Student: The target is a DUF1127 domain-containing protein from Rhodobacterales, and the binder is a nanobody, numbered sequentially along its chain.

Target sequence: MAYYNDVAQRSDLVERILGTAARLFEAAAERRAQQRIYRTTLTELNALSNRELADLGLHRSELKRVAWESAQDVAA

Starting nanobody: QVQLQESGGGLVQAGGSLRLSCAASGQTDSINSVGWFRQAPGKEREFVALILWRGTTAYYADSVQGRFTISRDNAETTVYLQMNSLKPEDTAVYYCAASTLYIAVNEERYDYWGQGTQVTVSS

The predicted pose of the binder on its target:
């Protein structure tokens, strides 16, 4: 009686821990993807000339923000 | 190994609207952005707009900002260019292009190109 309640509670707790771990793993994977896209995009933007940036309506001071927004958009 | 096909070009009166389509097929796994370029007679090909292939972020040339909207189909194979408030200066052959880069405005940074579709805006 009490032993089945203990086993059920431990089984339930294990499932919650595994579910939490899965969510943490997925969140970490998403953050890694965002960082990769951010670095790639920022490298591409930094390689653009001032003329090319002006054609996009961008200033060099905005490039980190733009790269981050792009990474969030693509990774979402 | 990516094929792009434009459609939707034609003749329209100034102030009118057209929607161009760019259908992408083949191995699109490596594509990160799609853009539109245009070339008027006697001029160099110029950047018009781009959109991230796996997103909604878009960028526009100053000359079309506020009049043109680039978008992508949720089924993810077609990119659209909605052209509103058209002017005779918008007359050109419009090209769809795809890049492995996320953001590019120089035509040499685009790896795949469609054949072009003519847009003529009469006064």
């Amino acid at each position: 009686m009490a032993y089945y309640n203990d086993v059920a509670q431990r089984s339930d707790l294990v499932e919650r821990i595994l579910g939490t771990a899965a969510r943490l793993f997925e969140a970490a994977a998403e953050r890694r993807a965002q960082q990769r896209i951010y670095r790639t995009t920022l490298t591409e933007l930094n390689a653009l000339s001032n003329r090319e940036l002006a054609d996009l309506g961008l200033h060099r001071s905005e490039l980190k923000r733009v790269a981050w927004e792009s990474a969030q958009d693509v990774a979402a | 190994q990516v094929q792009l096909q434009e459609s939707g070009g034609g003749l329209v009166q100034a102030g009118g609207s057209l929607r161009l389509s760019c259908a992408a097929s083949g191995q699109t796994d490596s594509i990160n952005s799609v853009g539109w370029f245009r070339q008027a007679p006697g001029k160099e090909r110029e950047f018009v707009a781009l959109i991230l292939w796996r997103g909604t972020t878009a960028y526009y040339a100053d000359s079309v900002q506020g009049r043109f909207t680039i978008s992508r189909d949720n089924a993810e194979t077609t990119v659209y260019l909605q052209m509103n408030s058209l002017k005779p200066e918008d007359t050109a052959v419009y090209y769809c292009a795809a890049s492995t880069l996320y953001i590019a405005v120089n035509e040499e940074r685009y790896d795949y190109w469609g054949q072009g579709t003519q847009v003529t805006v009469s006064s």

How does this design sit on the target?

Tutor: Every structure and outcome here is computed, not measured. The nanobody meets a mostly helical surface. In CDR3, Leu101 lies against target Glu44, Tyr102 covers target Ile37, Thr40, Glu44 and Val74, and Ile103 rests on target Thr41 and Leu45. The backbones of Tyr102 and Ile103 hydrogen-bond to that same glutamate. Binder Val105 meets target Glu52 and Leu56, while binder Asn106 hydrogen-bonds to Glu52.

In CDR2, Leu52 sits on target Ser70 and Val74, Thr56 and Thr57 hydrogen-bond to target Asp73, and Tyr59 covers target Leu56, Leu58 and Val66. Framework Phe47 also reaches target Leu56. This design is the current lead to begin with.

Student: What happens with the binder substitutions L52H and G55R together?

Tutor: The pair is predicted to be severely damaging, and the variant has no reliable placement on the target. Histidine puts a polar ring where leucine met target Ser70 and Val74, while arginine replaces a flexible glycine that only grazed target Asp73. Either could be responsible.

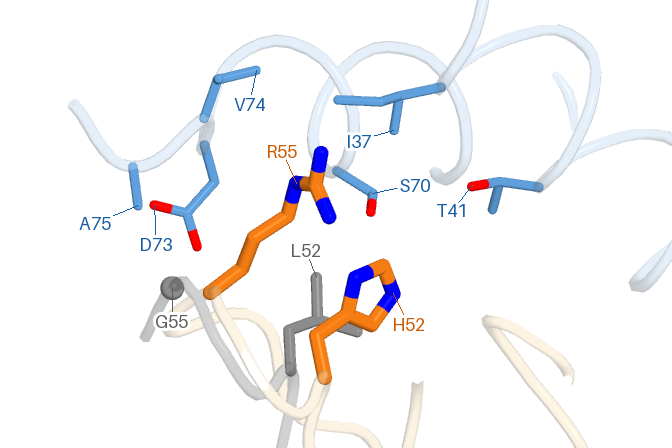
G55R and L52H near target Ser70, Asp73 and Val74, with old side chains gray, new ones orange and target residues blue. Each close-up shows one of several predicted models, with close polar atoms joined by dashes; the discussion ignores those that don't recur across predictions.

Student: What about R54Y with Y102H?

Tutor: This variant is predicted to be damaging. Binder position 54 skims target Asp73 and Val74 with either residue. Binder His102 keeps target Ile37 and the backbone hydrogen bond to target Glu44, but loses tyrosine's packing against Thr40, Glu44 and Val74. The smaller ring is a plausible cause, though R54Y may contribute.

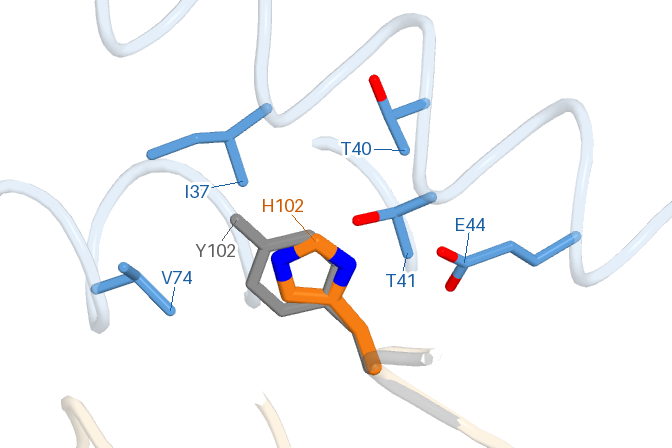
Y102H with target Ile37, Thr40, Glu44 and Val74.

Student: And T56I with I103T?

Tutor: Together they are predicted to be strongly damaging, leaving no dependable binding position. Isoleucine at 56 has no hydroxyl to offer target Asp73, and threonine at 103 brings less hydrocarbon to target Thr41 and Leu45. This variant cannot separate the two effects.

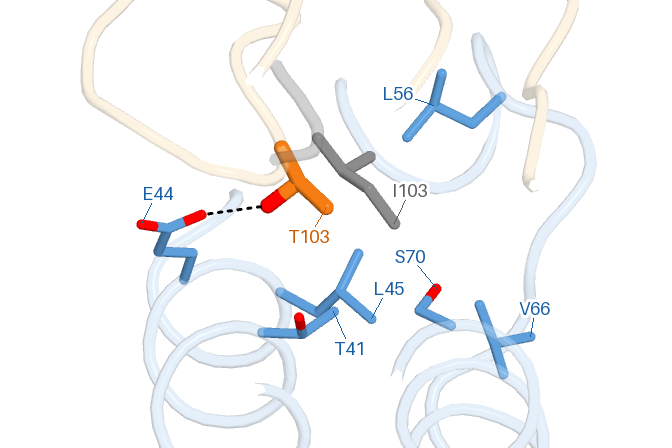
I103T with target Thr41, Glu44 and Leu45.

Student: How does I103Q fare alone?

Tutor: It is predicted to be highly damaging, again without a trustworthy arrangement of the complex. Glutamine's amide needs hydrogen-bond partners, and the spot beside target Leu45 probably suits isoleucine's nonpolar side chain much better.

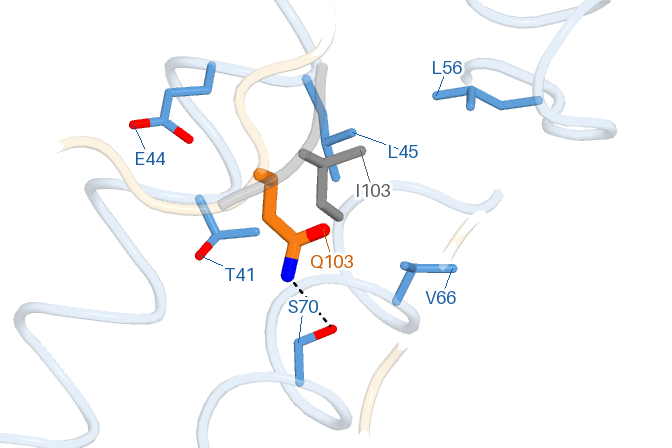
I103Q with target Thr41, Glu44 and Leu45.

Student: Suppose T56Y is combined with R109Y.

Tutor: That combination is predicted to be damaging, and its position on the target is uncertain. A large ring replaces the threonine bonded to target Asp73. In CDR3, Arg109 loses its positive charge at the fringe of target Ala47, Leu48 and Glu52. Neither substitution can be singled out.

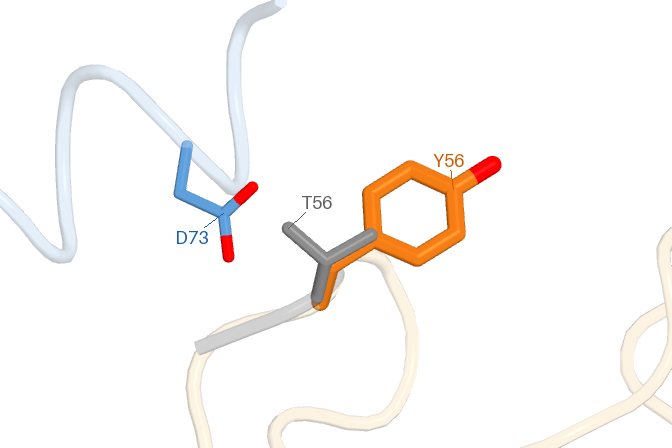
T56Y beside target Asp73.

Student: What does L101Y do?

Tutor: L101Y is predicted to be advantageous, and this variant becomes the current lead. Like the leucine before it, binder Tyr101 lies against target Glu44. A broad ring with a polar tip may suit a glutamate neighbor better, but the unchanged contact does not establish why.

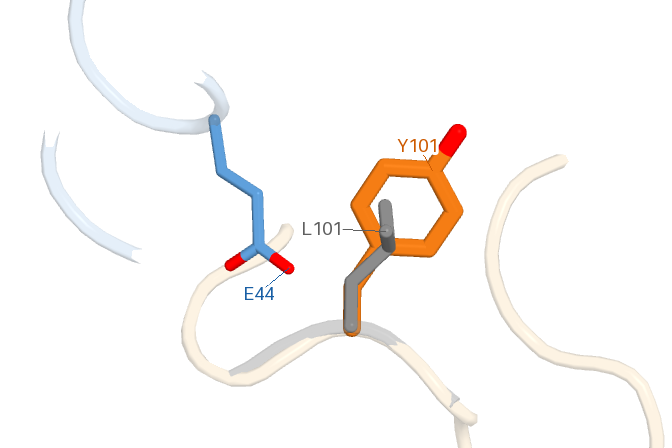
L101Y beside target Glu44.

Student: And V105S on that background?

Tutor: Serine is predicted to be advantageous here, so it joins Tyr101 in the current lead. Valine made packing contacts with target Glu52 and Leu56. Serine keeps the leucine contact and hydrogen-bonds to the backbone of Glu52.

Nearby, binder Asn106 settles against target Glu52, and binder Arg109 forms a salt bridge to it while meeting target Leu48. In exchange, the binder loses the Tyr59 hydrogen bond to target Ser70, Tyr102's packing on target Glu44 and Ile103's on target Thr41. The small polar residue seems to let the loop fit this acidic patch more closely.

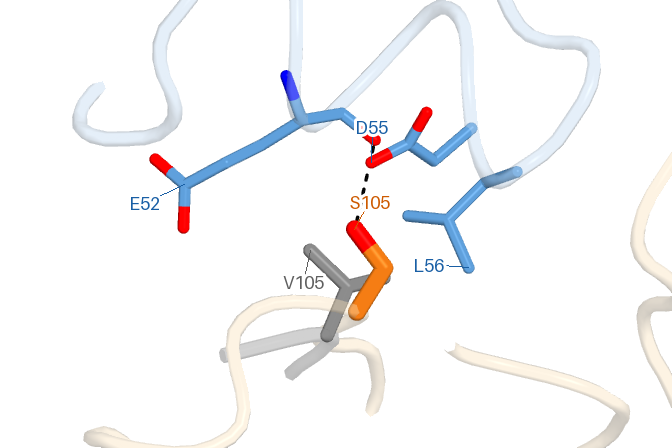
V105S with target Glu52, Asp55 and Leu56.

Student: What about I31V in CDR1?

Tutor: It is predicted to be tolerated, with no real change, and is not carried forward. Neither residue makes lasting contact with the target, so removing a methyl group probably matters little.

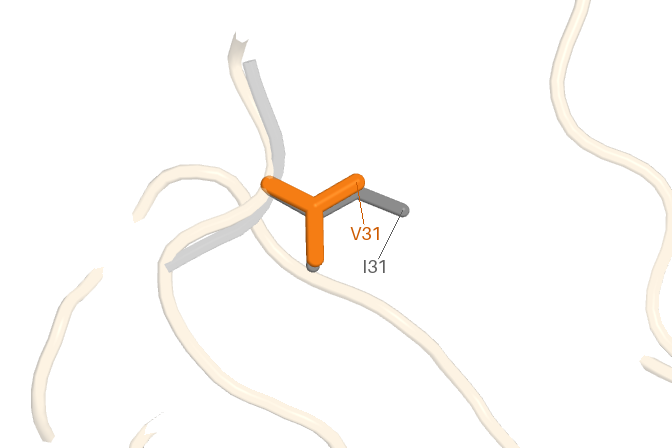
I31V, with no target residue close enough to be drawn.

Student: How does I103G turn out?

Tutor: Glycine is predicted to be severely damaging, and no convincing complex emerges. In the current lead, binder Ile103 rests against target Leu45 and Leu56. Removing the side chain would leave those leucines uncovered and could loosen CDR3.

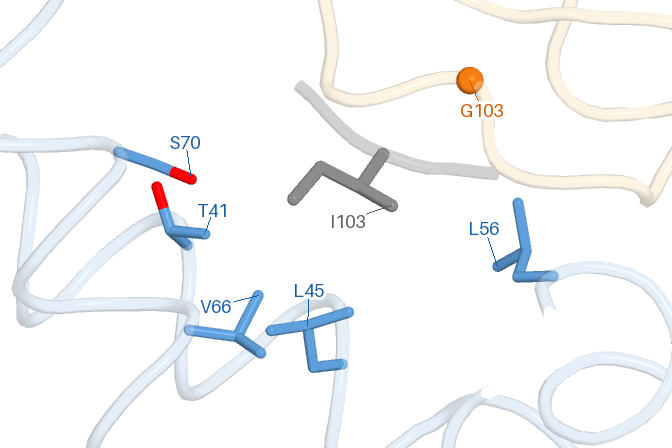
I103G laid onto the earlier design's pose, with target Thr41, Leu45 and Leu56.

Student: And Y102G?

Tutor: This substitution is predicted to be very damaging. The tyrosine spans target Ile37, Thr40, Thr41 and Val74, with a backbone hydrogen bond to Glu44, whereas glycine merely brushes Glu44. Binder Ile103 picks up a backbone bond to that glutamate, but binder Tyr101 loses its contact with it, and binder Leu52 leaves target Ser70 and Val74. The ring appears to steady its neighbors as well as cover the target.

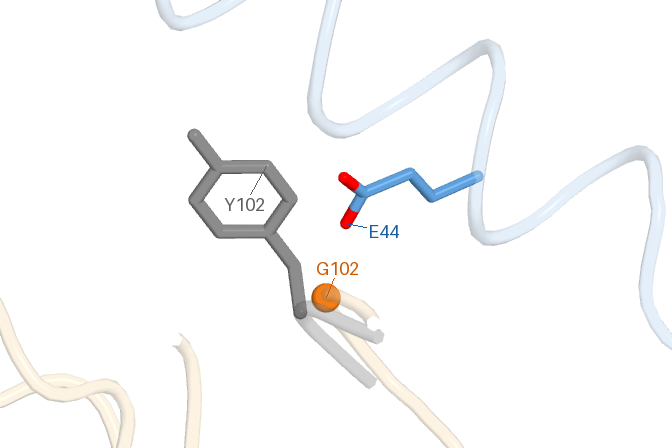
Y102G near target Glu44, with the old binder laid onto the new pose.

Student: What comes of Y59F with A104V?

Tutor: The pair is predicted to be advantageous, and both enter the current lead. Binder Phe59 keeps tyrosine's contacts with target Leu58 and Val66, a nonpolar patch where the hydroxyl may be unnecessary. Binder Ala104 grazed target Leu56, and valine lightly reaches target Leu48 too.

Binder Ile103 regains target Thr41. Meanwhile, binder Asn106 loses its packing on target Glu52, and binder Arg109 loses its salt bridge and its contact with target Leu48, so those interactions look dispensable. The gain cannot be assigned to either substitution alone.

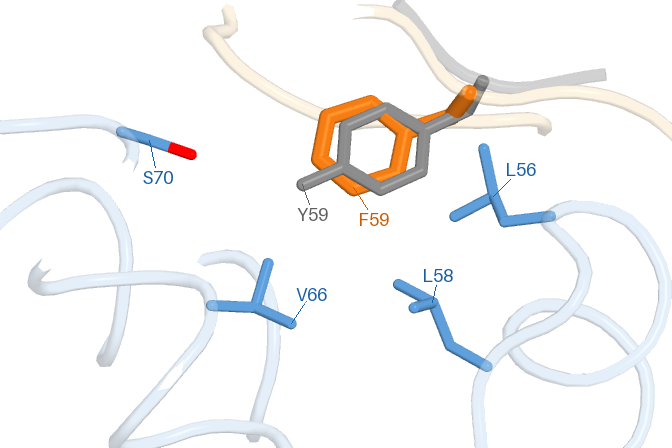
Y59F with target Leu56, Leu58 and Val66.

Student: What happens with R54W?

Tutor: Tryptophan is predicted to be strongly damaging. Binder Arg54 only skims target Asp73 and Val74, while the new ring lies against target Ile37 and Val74. The added contact does not explain the result. Losing a positive charge near the aspartate, or accommodating a rigid ring, might cost more than the packing provides.

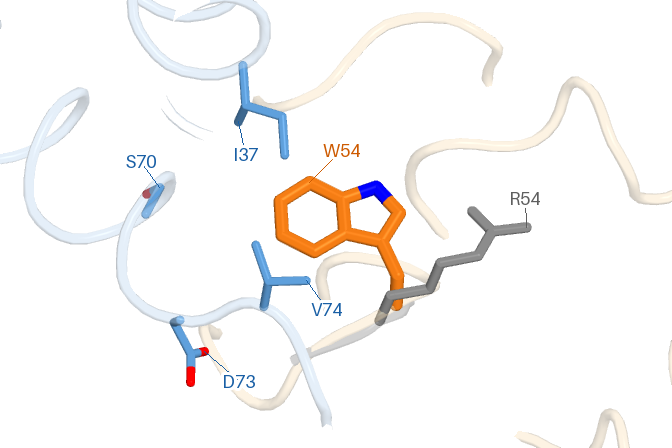
R54W with target Ile37, Asp73 and Val74.

Student: And L50Y together with R54Y?

Tutor: They are predicted to be highly damaging, with no reliable placement for the nanobody. Binder Leu50 sits at the edge of target Leu56, and binder Arg54 at the edge of target Asp73 and Val74. Two aromatic rings may crowd CDR2. Every variant with an aromatic residue at 54 fares worse, although only tryptophan appears alone.

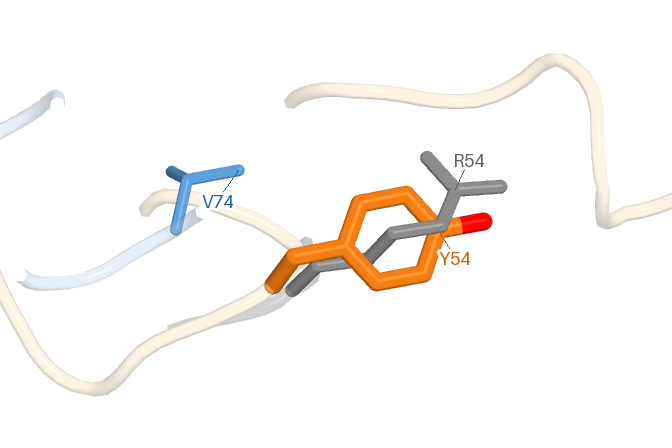
R54Y laid onto the earlier design's pose, near target Val74.

Student: How about T56G?

Tutor: T56G is predicted to be tolerated, and the current lead stays as it is. Glycine gives up threonine's side-chain hydrogen bond to target Asp73 but preserves the backbone one. That suggests the hydroxyl contributes little.

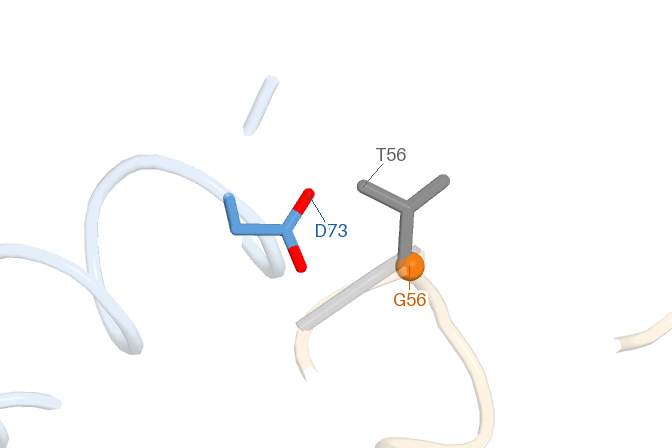
T56G beside target Asp73.

Student: What does I103L do?

Tutor: Leucine is predicted to be damaging, though less so than glutamine or glycine. It keeps target Thr41 and Leu45 but loses target Leu56, and a new contact between binder Phe47 and target Asp55 does not make up the difference. Leucine and isoleucine are equally large and both hydrophobic, so branching probably matters here.

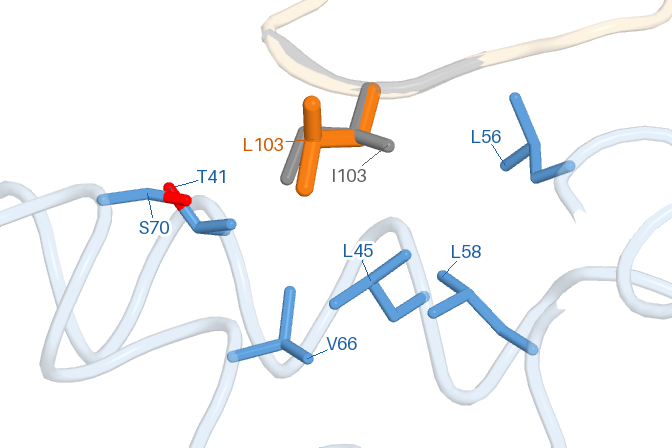
I103L with target Thr41, Leu45 and Leu56.

Student: And T56R?

Tutor: Arginine is predicted to be tolerated, with no clear gain, so threonine remains. The backbone hydrogen bond to target Asp73 survives, the side-chain bond goes, and no salt bridge appears. With both glycine and arginine accepted, the backbone seems to do the work at binder position 56.

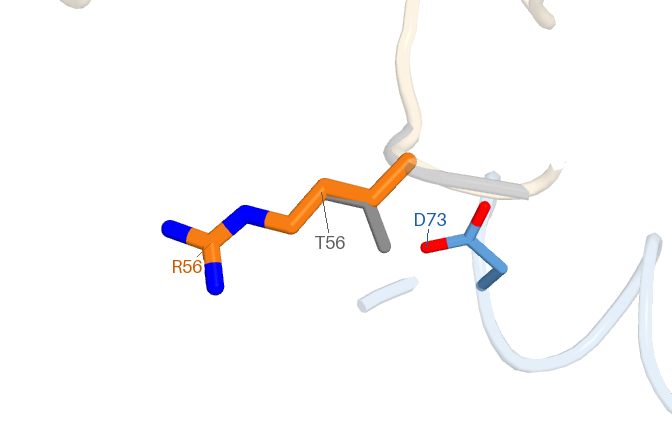
T56R beside target Asp73.

Student: What about F59K?

Tutor: Lysine is predicted to be severely damaging, leaving the binding arrangement unresolved. It replaces a ring lying on target Leu58 and Val66 with a flexible, charged chain. That patch accepts tyrosine or phenylalanine, and probably cannot compensate for burying a charge.

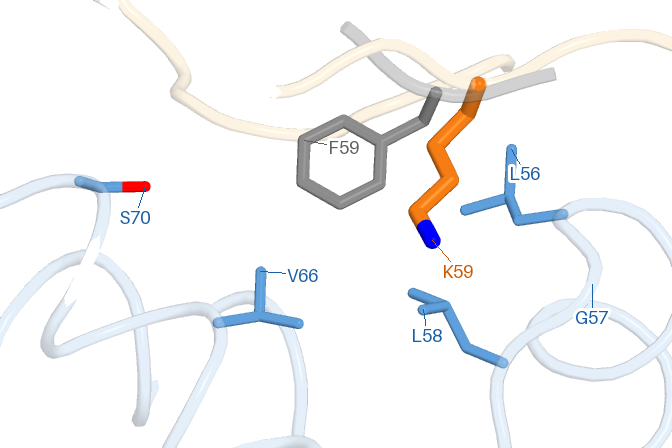
F59K with target Leu56, Leu58 and Val66.

Student: Which design comes out best overall?

Tutor: The one carrying Y59F, L101Y, A104V and V105S. It is predicted to be far better than the starting nanobody, and its modelled interface is confident.

Final nanobody: QVQLQESGGGLVQAGGSLRLSCAASGQTDSINSVGWFRQAPGKEREFVALILWRGTTAFYADSVQGRFTISRDNAETTVYLQMNSLKPEDTAVYYCAASTYYIVSNEERYDYWGQGTQVTVSS

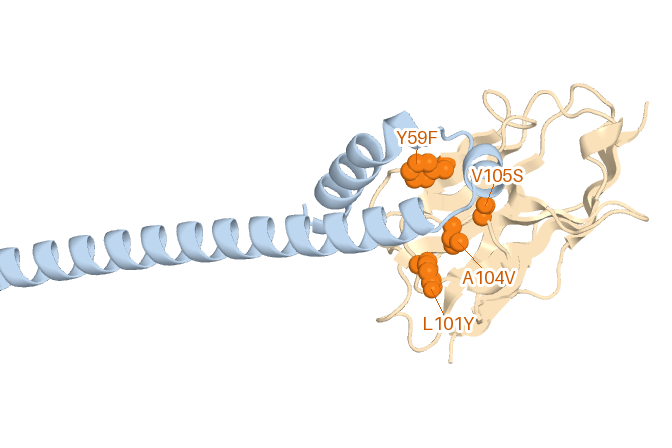
The whole final complex, with the target pale blue, the binder pale orange and side chains that differ from the start shown as orange spheres.

Student: So what does this target want from a binder?

Tutor: The predictions favor a core of well-fitted nonpolar and aromatic side chains. On the binder, that means isoleucine at 103 against target Thr41, Leu45 and Leu56, tyrosine at 102 across target Ile37, Thr40 and Val74, and an aromatic ring at 59 over target Leu58 and Val66. Binder Phe47 and Leu52 add packing, and valine at 104 is favored in combination with Phe59.

Around that core, the target's acidic residues offer polar contacts. The predictions favor binder Tyr101 beside target Glu44, binder Ser105 and Asn106 hydrogen-bonding at target Glu52, and backbone bonds from binder positions 56 and 57 to target Asp73. There is some side-chain freedom at binder positions 31 and 56.

They argue against shrinking binder residue 102, making 103 smaller, polar or differently branched, putting lysine at 59, or replacing Arg54 with an aromatic ring, even one that makes more contact with the target.